# Design review: a minibinder for a CBS domain-containing protein

The target was a CBS domain-containing protein from Lentisphaerota, possibly a single domain of it.

Target sequence: MKLKKILAEKPRNNVIYSVKSTATLKDVVMKMVEHNVGCLLVTDPGNPDKYVGIIAQTDIIRKCSEDGNFYETKVEDIMIKQLVVATGEDEVDYIVKVMKRHKIHHIPVIEKGKIAGIISITDIIGSMHEEDEIKIRYLSDYMGGTYGSNVY

Its site combined hydrophobic helical residues, including Val29, Met32, Ile61 and Cys64, with polar ones such as Gln57, Thr58 and Ser65.

The 92-residue starting binder: DIKEDIKVAIALLKLLGRELDDDFESGEVDKKKRKQYEKLAKEFAKVVAEIKKAIDSSDGDDDEDLKELLKELEKFLRKVAKKLIKLFDKEN

This is the structural model for those sequences.
């Protein structure tokens, strides 16, 4: 299964939300909740077409748990600058391994030099058919197991 | 402003709840991550206590918006606490 299939299955949810690198983490939190997204792309303040990073809810939670000034922290201080990206031609199994290795739950998909969307682990699981239950269980176990994994 | 700070705290609790759901599904909760969640829950509980104190000090019958924000904050704090207990029962 290729990522382009998963991306095609979410055309209404393929809106890419972003924040400027100079924005505060407060701005990020409010935008993530408002739009019900777990990930934002980060743009150059002078060029909204230039992506300079990514910030996810995991990064926000980590910063909140650290000693420091959450409300004064800028996006650029904690964003992931080295973007791990995928293409629509990438296989789902490969991308799951990439996401585990980099400890990320969201990956941007590049098409024709532009970001076409963002794929989450939840998107991958949700795209799998009922006949692919073994693959869904494998993904759950590969990412570290769950309470939902019962042994017979 | 205190109302804005409460709205941000509610939003943070919503994000924490989603992160806990993701961790429950993936099953990845190590000792360090458990400490992070416990610390956050304590900090939000302190925020609730501080807001209650501020309302009591300010003749708080005048500000229904603040009281409603406090109720919402407590609601989400309880939801997070329930998720933490559920998640950590697997570890214990």
């Amino acid at each position: 299964m290729k990522l382009k299939k998963i991306l095609a299955e979410k055309p209404r949810n393929n809106v890419i939300y972003s924040v400027k690198s100079t924005a505060t983490l407060k701005d990020v939190v409010m935008k993530m909740v408002e739009h019900n997204v777990g990930c934002l792309l980060v743009t150059d303040p002078g060029n909204p077409d230039k992506y300079v990073g990514i910030i996810a809810q995991t990064d926000i939670i980590r910063k909140c748990s650290e000693d420091g000034n959450f409300y004064e922290t800028k996006v650029e201080d904690i964003m992931i600058k080295q973007l791990v990206v995928a293409t629509g031609e990438d296989e789902v199994d490969y991308i799951v391994k990439v996401m585990k290795r980099h400890k990320i739950h969201h990956i941007p998909v590049i098409e024709k030099g532009k970001i076409a969307g963002i794929i989450s682990i939840t998107d991958i699981i949700g795209s799998m058919h009922e006949e692919d239950e073994i693959k869904i269980r494998y993904l759950s176990d590969y990412m570290g197991g769950t309470y939902g994994s019962n042994v017979y | 402003d205190i109302k804005e700070d409460i709205k941000v705290a509610i939003a943070l609790l919503k994000l924490l709840g989603r992160e806990l759901d993701d961790d429950f599904e993936s099953g990845e909760v190590d000792k360090k991550k458990r400490k992070q969640y416990e610390k956050l829950a304590k900090e939000f509980a302190k925020v609730v206590a501080e807001i209650k104190k501020a309302i009591d000090s300010s003749d708080g019958d005048d500000d229904e918006d603040l009281k409603e924000l406090l109720k919402e904050l407590e609601k989400f704090l309880r939801k997070v606490a329930k998720k933490l207990i559920k998640l950590f029962d697997k570890e214990n």

All structures and outcomes here were computed, and nothing was measured. Each mutant was built on the best design so far, and residues belong to the binder unless labelled as the target's.

## 1. p.Lys7Leu, p.Val8Ala, p.Leu12Arg

In the first helix, Lys7 grazed target Met30, Val8 rested on target Lys26 and Tyr71, and Leu12 sat against target Val29, Cys64 and Phe70. Predicted binding was far weaker, with no reliable placement of the binder. Burying arginine's charge in a hydrophobic patch was the likeliest cause.

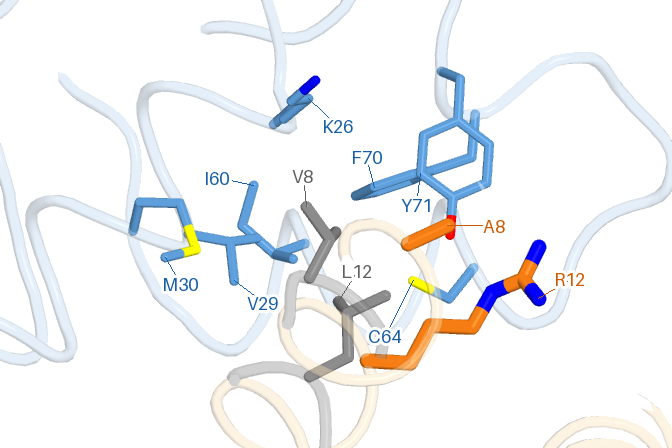
Mutations p.Leu12Arg and p.Val8Ala overlaid on the earlier pose near target Val29, Cys64 and Tyr71, with old side chains gray, new ones orange and target residues blue. Dashes in these pictures mark polar contacts in a single prediction; a bond that most other predictions lack is treated as absent in the text.

## 2. p.Ala11Met, p.Leu40Met, p.Leu87Ile

Ala11 lightly touched target Val29, Met30 and Val33, Leu40 in the second helix met target Cys64 and Ser65, and Leu87 had no stable contact. This mutant was predicted to bind far more weakly. Its pose was uncertain, perhaps because methionine needed more room than position 11 offered.

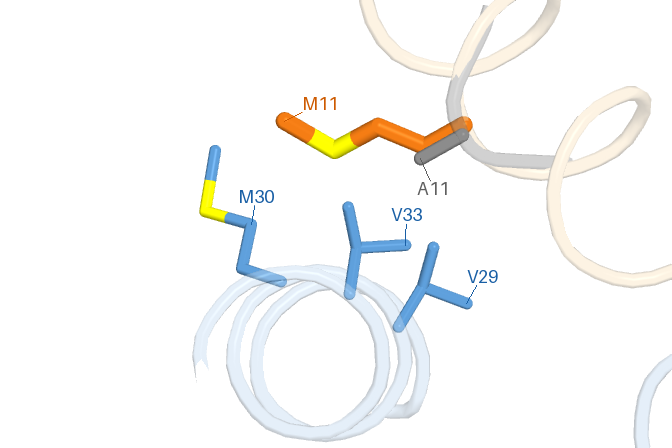
Mutation p.Ala11Met beside target Val29, Met30 and Val33.

## 3. p.Leu15Ile, p.Lys90Ala

Leu15 lay against target Val29, Met32 and Val33, while loop residue Lys90 had no regular partner. Predicted binding was essentially unchanged. Ile15 kept those contacts and added target Gln57, suggesting that an equally sized aliphatic side chain fitted. Neither mutation was kept.

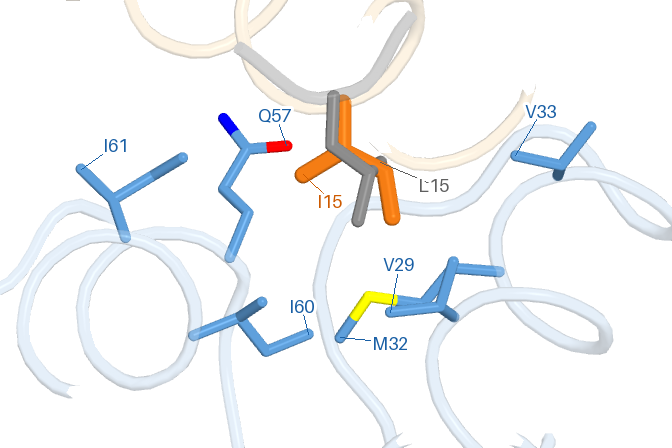
Mutation p.Leu15Ile among target Val29, Met32, Val33 and Gln57.

## 4. p.Glu25Arg, p.Ile85Val, p.Lys90Pro

Glu25 in the first helix, Ile85 in the third and Lys90 all lacked lasting target contacts. Predicted binding grew stronger, making this the best design so far. Arg25 only brushed target Thr122 and Ile125, so the contacts did not explain the gain.

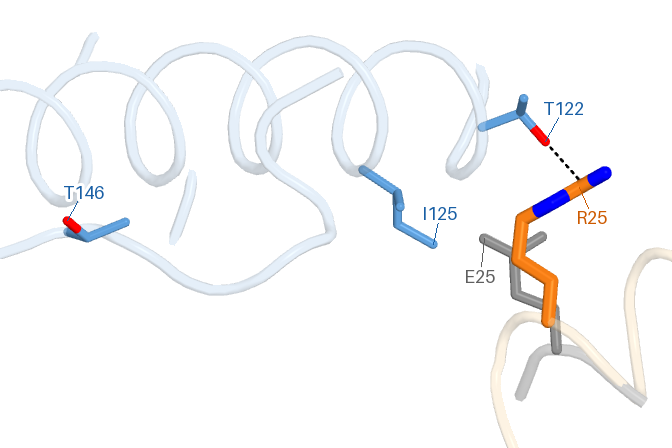
Mutation p.Glu25Arg near target Thr122 and Ile125.

## 5. p.Ala11Gly, p.Leu15Phe, p.Leu16Trp

Ala11 and Leu15 faced the patch around target Val29 and Val33, and Leu16 leaned on target Ile61. The result was far weaker predicted binding. No dependable pose emerged: the aromatic rings may have crowded the interface, and glycine may have loosened the helix.

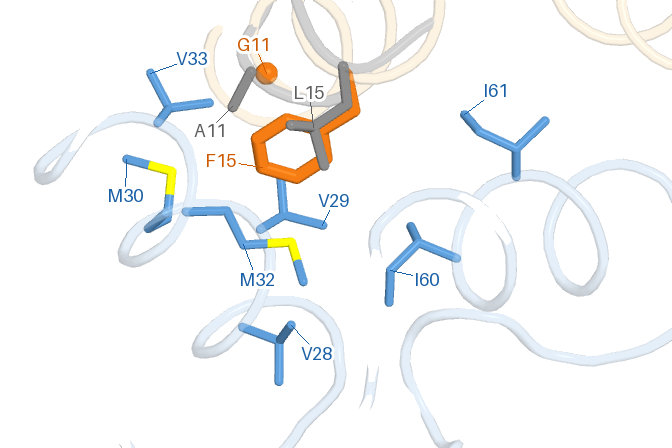
Mutations p.Leu15Phe and p.Ala11Gly overlaid on the earlier pose near target Val29, Met32 and Val33.

## 6. p.Leu12Gln, p.Leu16Met, p.Leu40Phe

Together these leucines covered target Val29, Ile61, Cys64, Ser65 and Phe70. Predicted binding weakened sharply, and the binder could not be placed with confidence. Polar glutamine probably suited the hydrophobic surroundings of position 12 poorly, though the other mutations could have contributed.

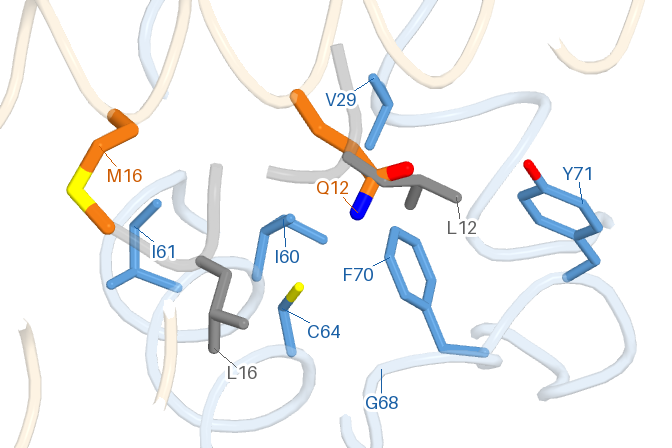
Mutations p.Leu12Gln and p.Leu16Met near target Val29, Ile61, Cys64 and Phe70.

## 7. p.Arg18Leu, p.Arg25Gln, p.Lys39His

Arg18 hydrogen-bonded to target Asn36, Gln57 and the Val37 backbone. Arg25 skimmed target Thr122 and Ile125, and Lys39 bonded to the target's Ser65 backbone. Binding was predicted to be far weaker. The pose shifted, all three replacements made only glancing contacts, and Glu19 left target Ile61. The lost hydrogen bonds plausibly contributed.

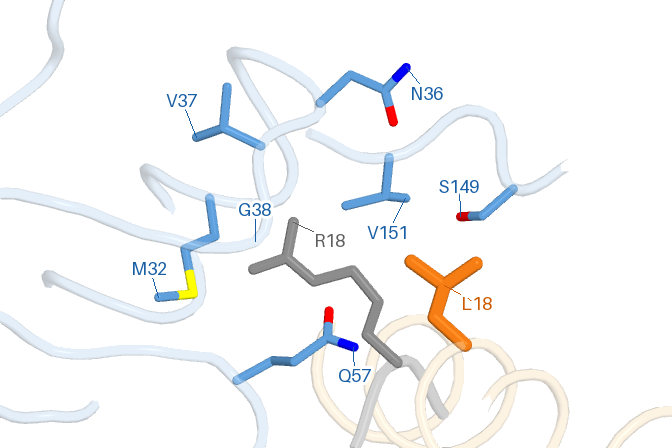
Mutation p.Arg18Leu beside target Asn36, Val37 and Gln57.

## 8. p.Asp5Leu, p.Leu15Phe, p.Leu40His

Asp5 just reached target Tyr71, Leu15 met target Val29, Met32 and Val33, and Leu40 met target Cys64 and Ser65. Predicted binding came out far weaker, without a trustworthy pose. As in mutant 5, phenylalanine may have been too bulky at position 15, although neither mutant isolated it.

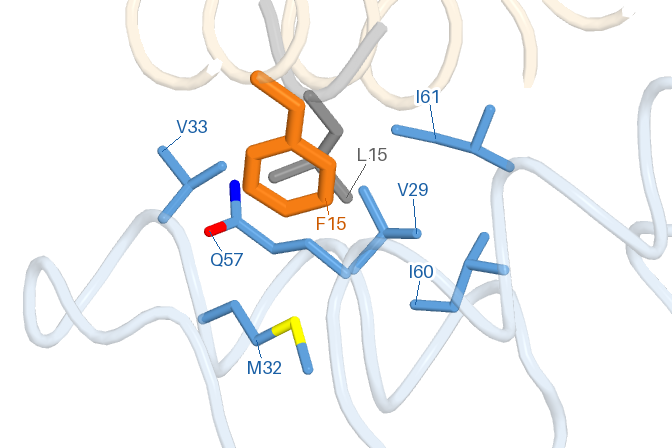
Mutation p.Leu15Phe among target Val29, Met32 and Val33.

## 9. p.Leu15Val, p.Gln36His

Leu15 occupied the same hydrophobic patch, and Gln36 in the second helix touched target Ser65. The pair gave far weaker predicted binding and no settled pose. Valine may have been too short to fill the patch, but histidine's share was unknown.

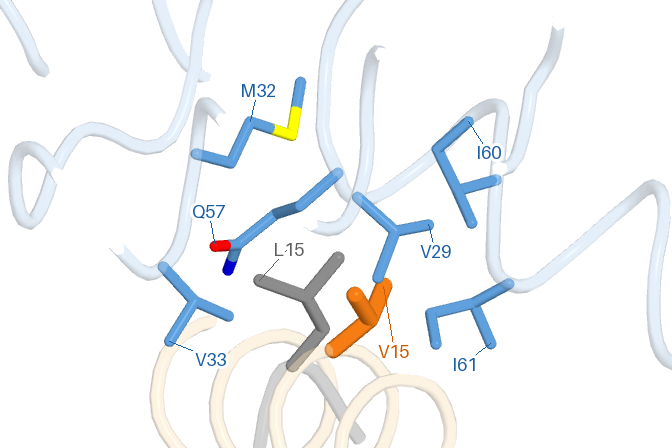
Mutation p.Leu15Val overlaid on the earlier pose near target Val29, Met32 and Val33.

## 10. p.Asp1Ser, p.Leu12Met

Terminal Asp1 had no stable contact, whereas Leu12 nestled against target Val29, Cys64 and Phe70. Predicted binding was stronger, and both mutations were carried forward. Met12 kept those partners and added target Ile60, while Leu15 traded target Val33 for Gln57 and Ile60. Methionine's longer, flexible, nonpolar chain probably filled the space more fully.

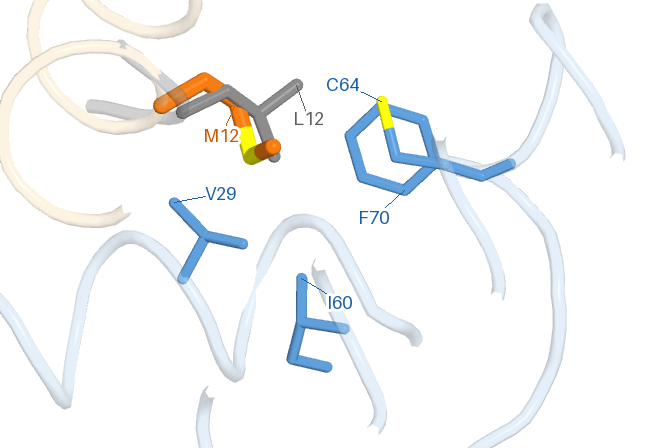
Mutation p.Leu12Met among target Val29, Ile60, Cys64 and Phe70.

## 11. p.Arg18Gln, p.Lys39Arg

Arg18 bonded to target Asn36, Val37 and Gln57, and Lys39 rested on target Ser65. Predicted binding became weaker. Gln18 merely lay against target Gln57, although Arg39 bonded to the target's Ser65 backbone and Glu19 to target His105. In this pose, those additions apparently did not offset the hydrogen bonds lost at position 18.

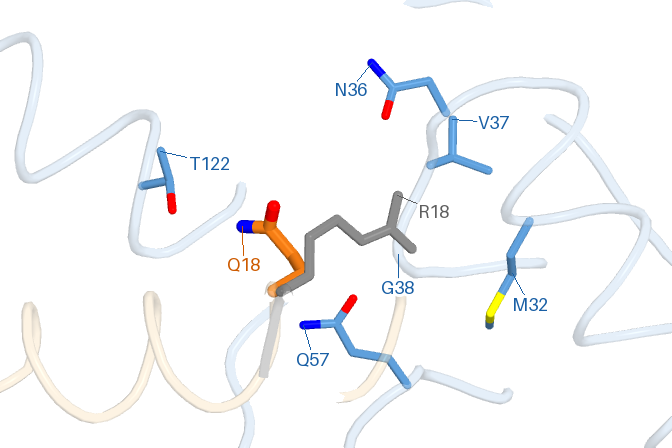
Mutation p.Arg18Gln beside target Asn36, Val37 and Gln57.

## 12. p.Glu19Asp, p.Lys33Ser, p.Gln36Arg

Glu19 hydrogen-bonded to target Gln57 and Thr58, Lys33 grazed that threonine, and Gln36 contacted target Arg62 and Ser65. Far weaker binding was predicted. The shorter Asp19 kept the bonds but lost its packing against target Thr58. Arg36 brought positive charge close to target Arg62, making repulsion a likely factor.

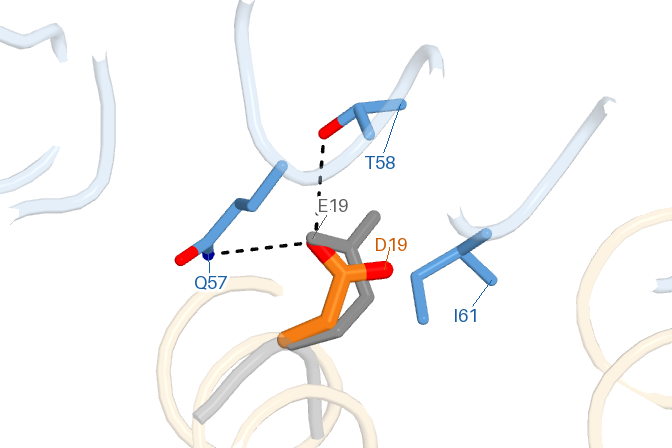
Mutation p.Glu19Asp near target Gln57, Thr58 and Ile61, with the old binder overlaid on the new pose.

## 13. p.Leu15Ile, p.Gln36Glu, p.Leu87Ile

Leu15 touched target Val29, Met32, Gln57 and Ile60, Gln36 touched target Arg62 and Ser65, and Leu87 had no regular partner. Predicted binding weakened greatly. Ile15 remained well packed, while Glu36 scarcely reached target Ser65. Since Ile15 had been tolerated earlier, suspicion fell on Glu36 or Ile87.

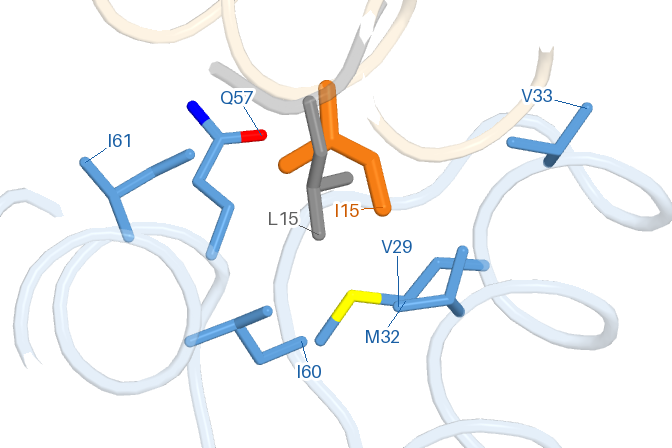
Mutation p.Leu15Ile near target Val29, Met32, Gln57 and Ile61.

## 14. p.Ile6Leu, p.Asp30Asn, p.Phe44Met

Helical Ile6 and Phe44 and loop residue Asp30 made no consistent target contacts. The mutant's predicted binding was weaker. Their replacements made none either, and Leu40 lost target Ser65, so any effect was probably indirect.

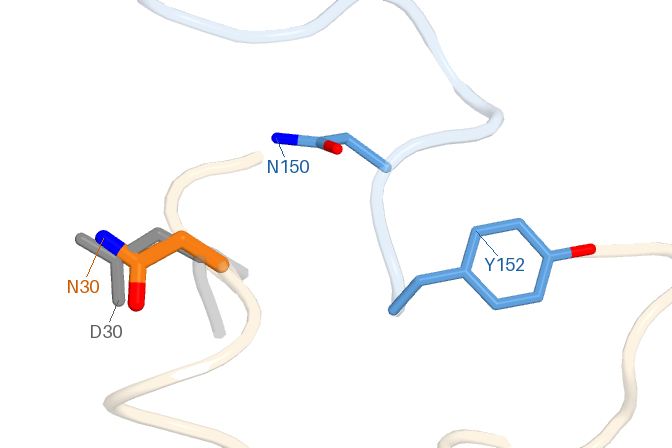
Mutation p.Asp30Asn with target Asn150 and Tyr152, the old binder overlaid on the new pose.

## 15. p.Arg18Gln, p.Ser26Gln, p.Glu74Gly

Arg18 still bonded to target Asn36, Val37 and Gln57, while Ser26 and Glu74 lacked stable contacts. Stronger predicted binding made this the best design so far. In a shifted pose, Gln18 hydrogen-bonded to target Gln57, Gln26 met target Ile125, Val8 reached target Met30, and Met12 and Leu15 gained target Ile61. This packing may have outweighed the lost polar contacts, including Glu4's salt bridge to target Lys26. Given mutant 11, Gln18's value seemed to depend on context.

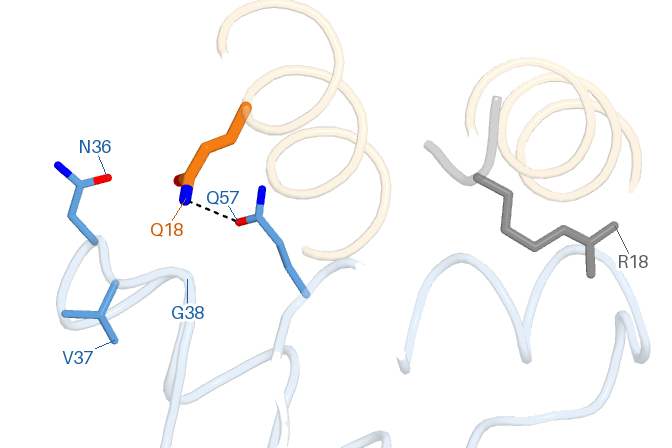
Mutation p.Arg18Gln near target Asn36, Val37 and Gln57, with the old binder overlaid on the new pose.

## 16. p.Leu15Met, p.Glu19His, p.Asp89Gly

Leu15 contacted target Val29, Met32, Gln57 and Ile61, Glu19 bonded to target Gln57, and Asp89 formed a salt bridge with target Arg62. Predicted binding turned far weaker. His19 preserved its predecessor's contacts, so the likelier causes were the missing salt bridge and Met15's loss of target Val29, Met32 and Ile61.

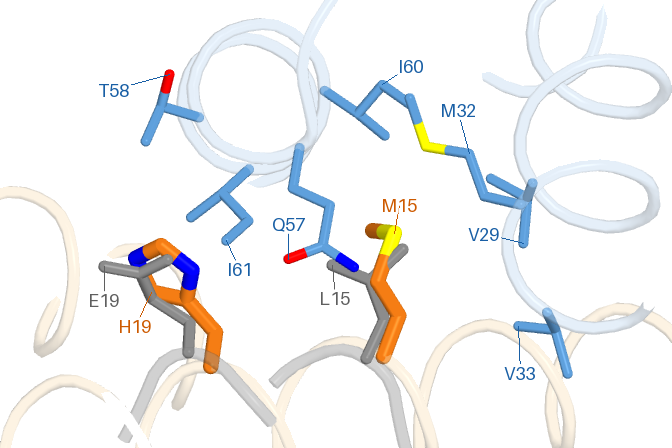
Mutations p.Leu15Met and p.Glu19His near target Val29, Met32, Gln57 and Ile61.

## 17. p.Ala9Gly, p.Leu15Ile, p.Arg78Lys

Ala9 brushed target Tyr71, Leu15 held the same patch, and Arg78 bonded to the backbone of target Ser65 and Glu66. Predicted binding stayed about level, and the mutations were not kept. The pose moved and Lys78 lost contact, but Ile15 gained target Val33 and Glu19 bonded to target Thr58, possibly compensating.

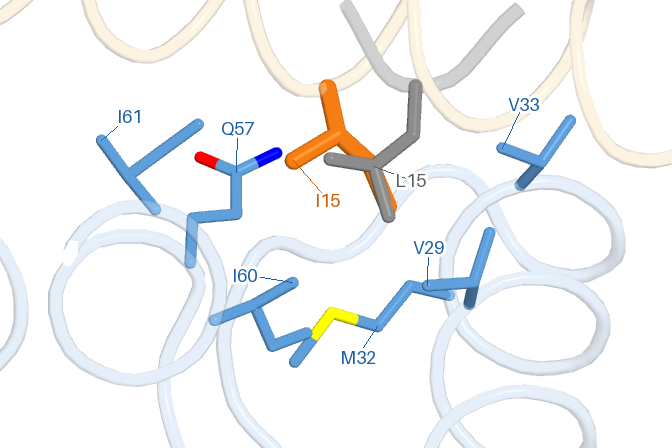
Mutation p.Leu15Ile beside target Val29, Met32, Val33 and Gln57.

## The final design and the target's preferences

Mutant 15 was the best overall, with far stronger predicted binding than the start and a confidently modelled interface. It carried p.Asp1Ser, p.Leu12Met, p.Arg18Gln, p.Glu25Arg, p.Ser26Gln, p.Glu74Gly, p.Ile85Val and p.Lys90Pro.

Final sequence: SIKEDIKVAIAMLKLLGQELDDDFRQGEVDKKKRKQYEKLAKEFAKVVAEIKKAIDSSDGDDDEDLKELLKELGKFLRKVAKKLVKLFDPEN

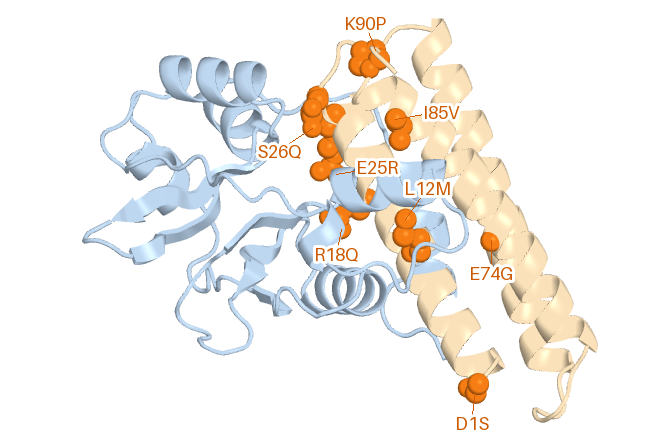
The final complex, with the target pale blue, the binder pale orange and side chains that differ from the start as orange spheres.

Because mutations came in groups, preferences at single positions remained inferences. The predictions favored an aliphatic face on the first helix: methionine at 12 against target Val29, Ile60, Cys64 and Phe70, leucine or isoleucine at 15, and leucine at 16 against target Ile61, with a small alanine at 11. Beside it, polar Gln18, Glu19 and Asp22 hydrogen-bonded to target Gln57. In the final model, the second helix lay along target Tyr138 to Tyr147, hydrophobic Leu84, Val85 and Phe88 covered target Ile61, and Asp89 paired with target Arg62.

The predictions disfavored mutants with polar or charged residues at 12, phenylalanine, valine or methionine at 15, or replacements of Ala11, Leu16, Glu19, Gln36 or Leu40, including one that put positive charge beside target Arg62.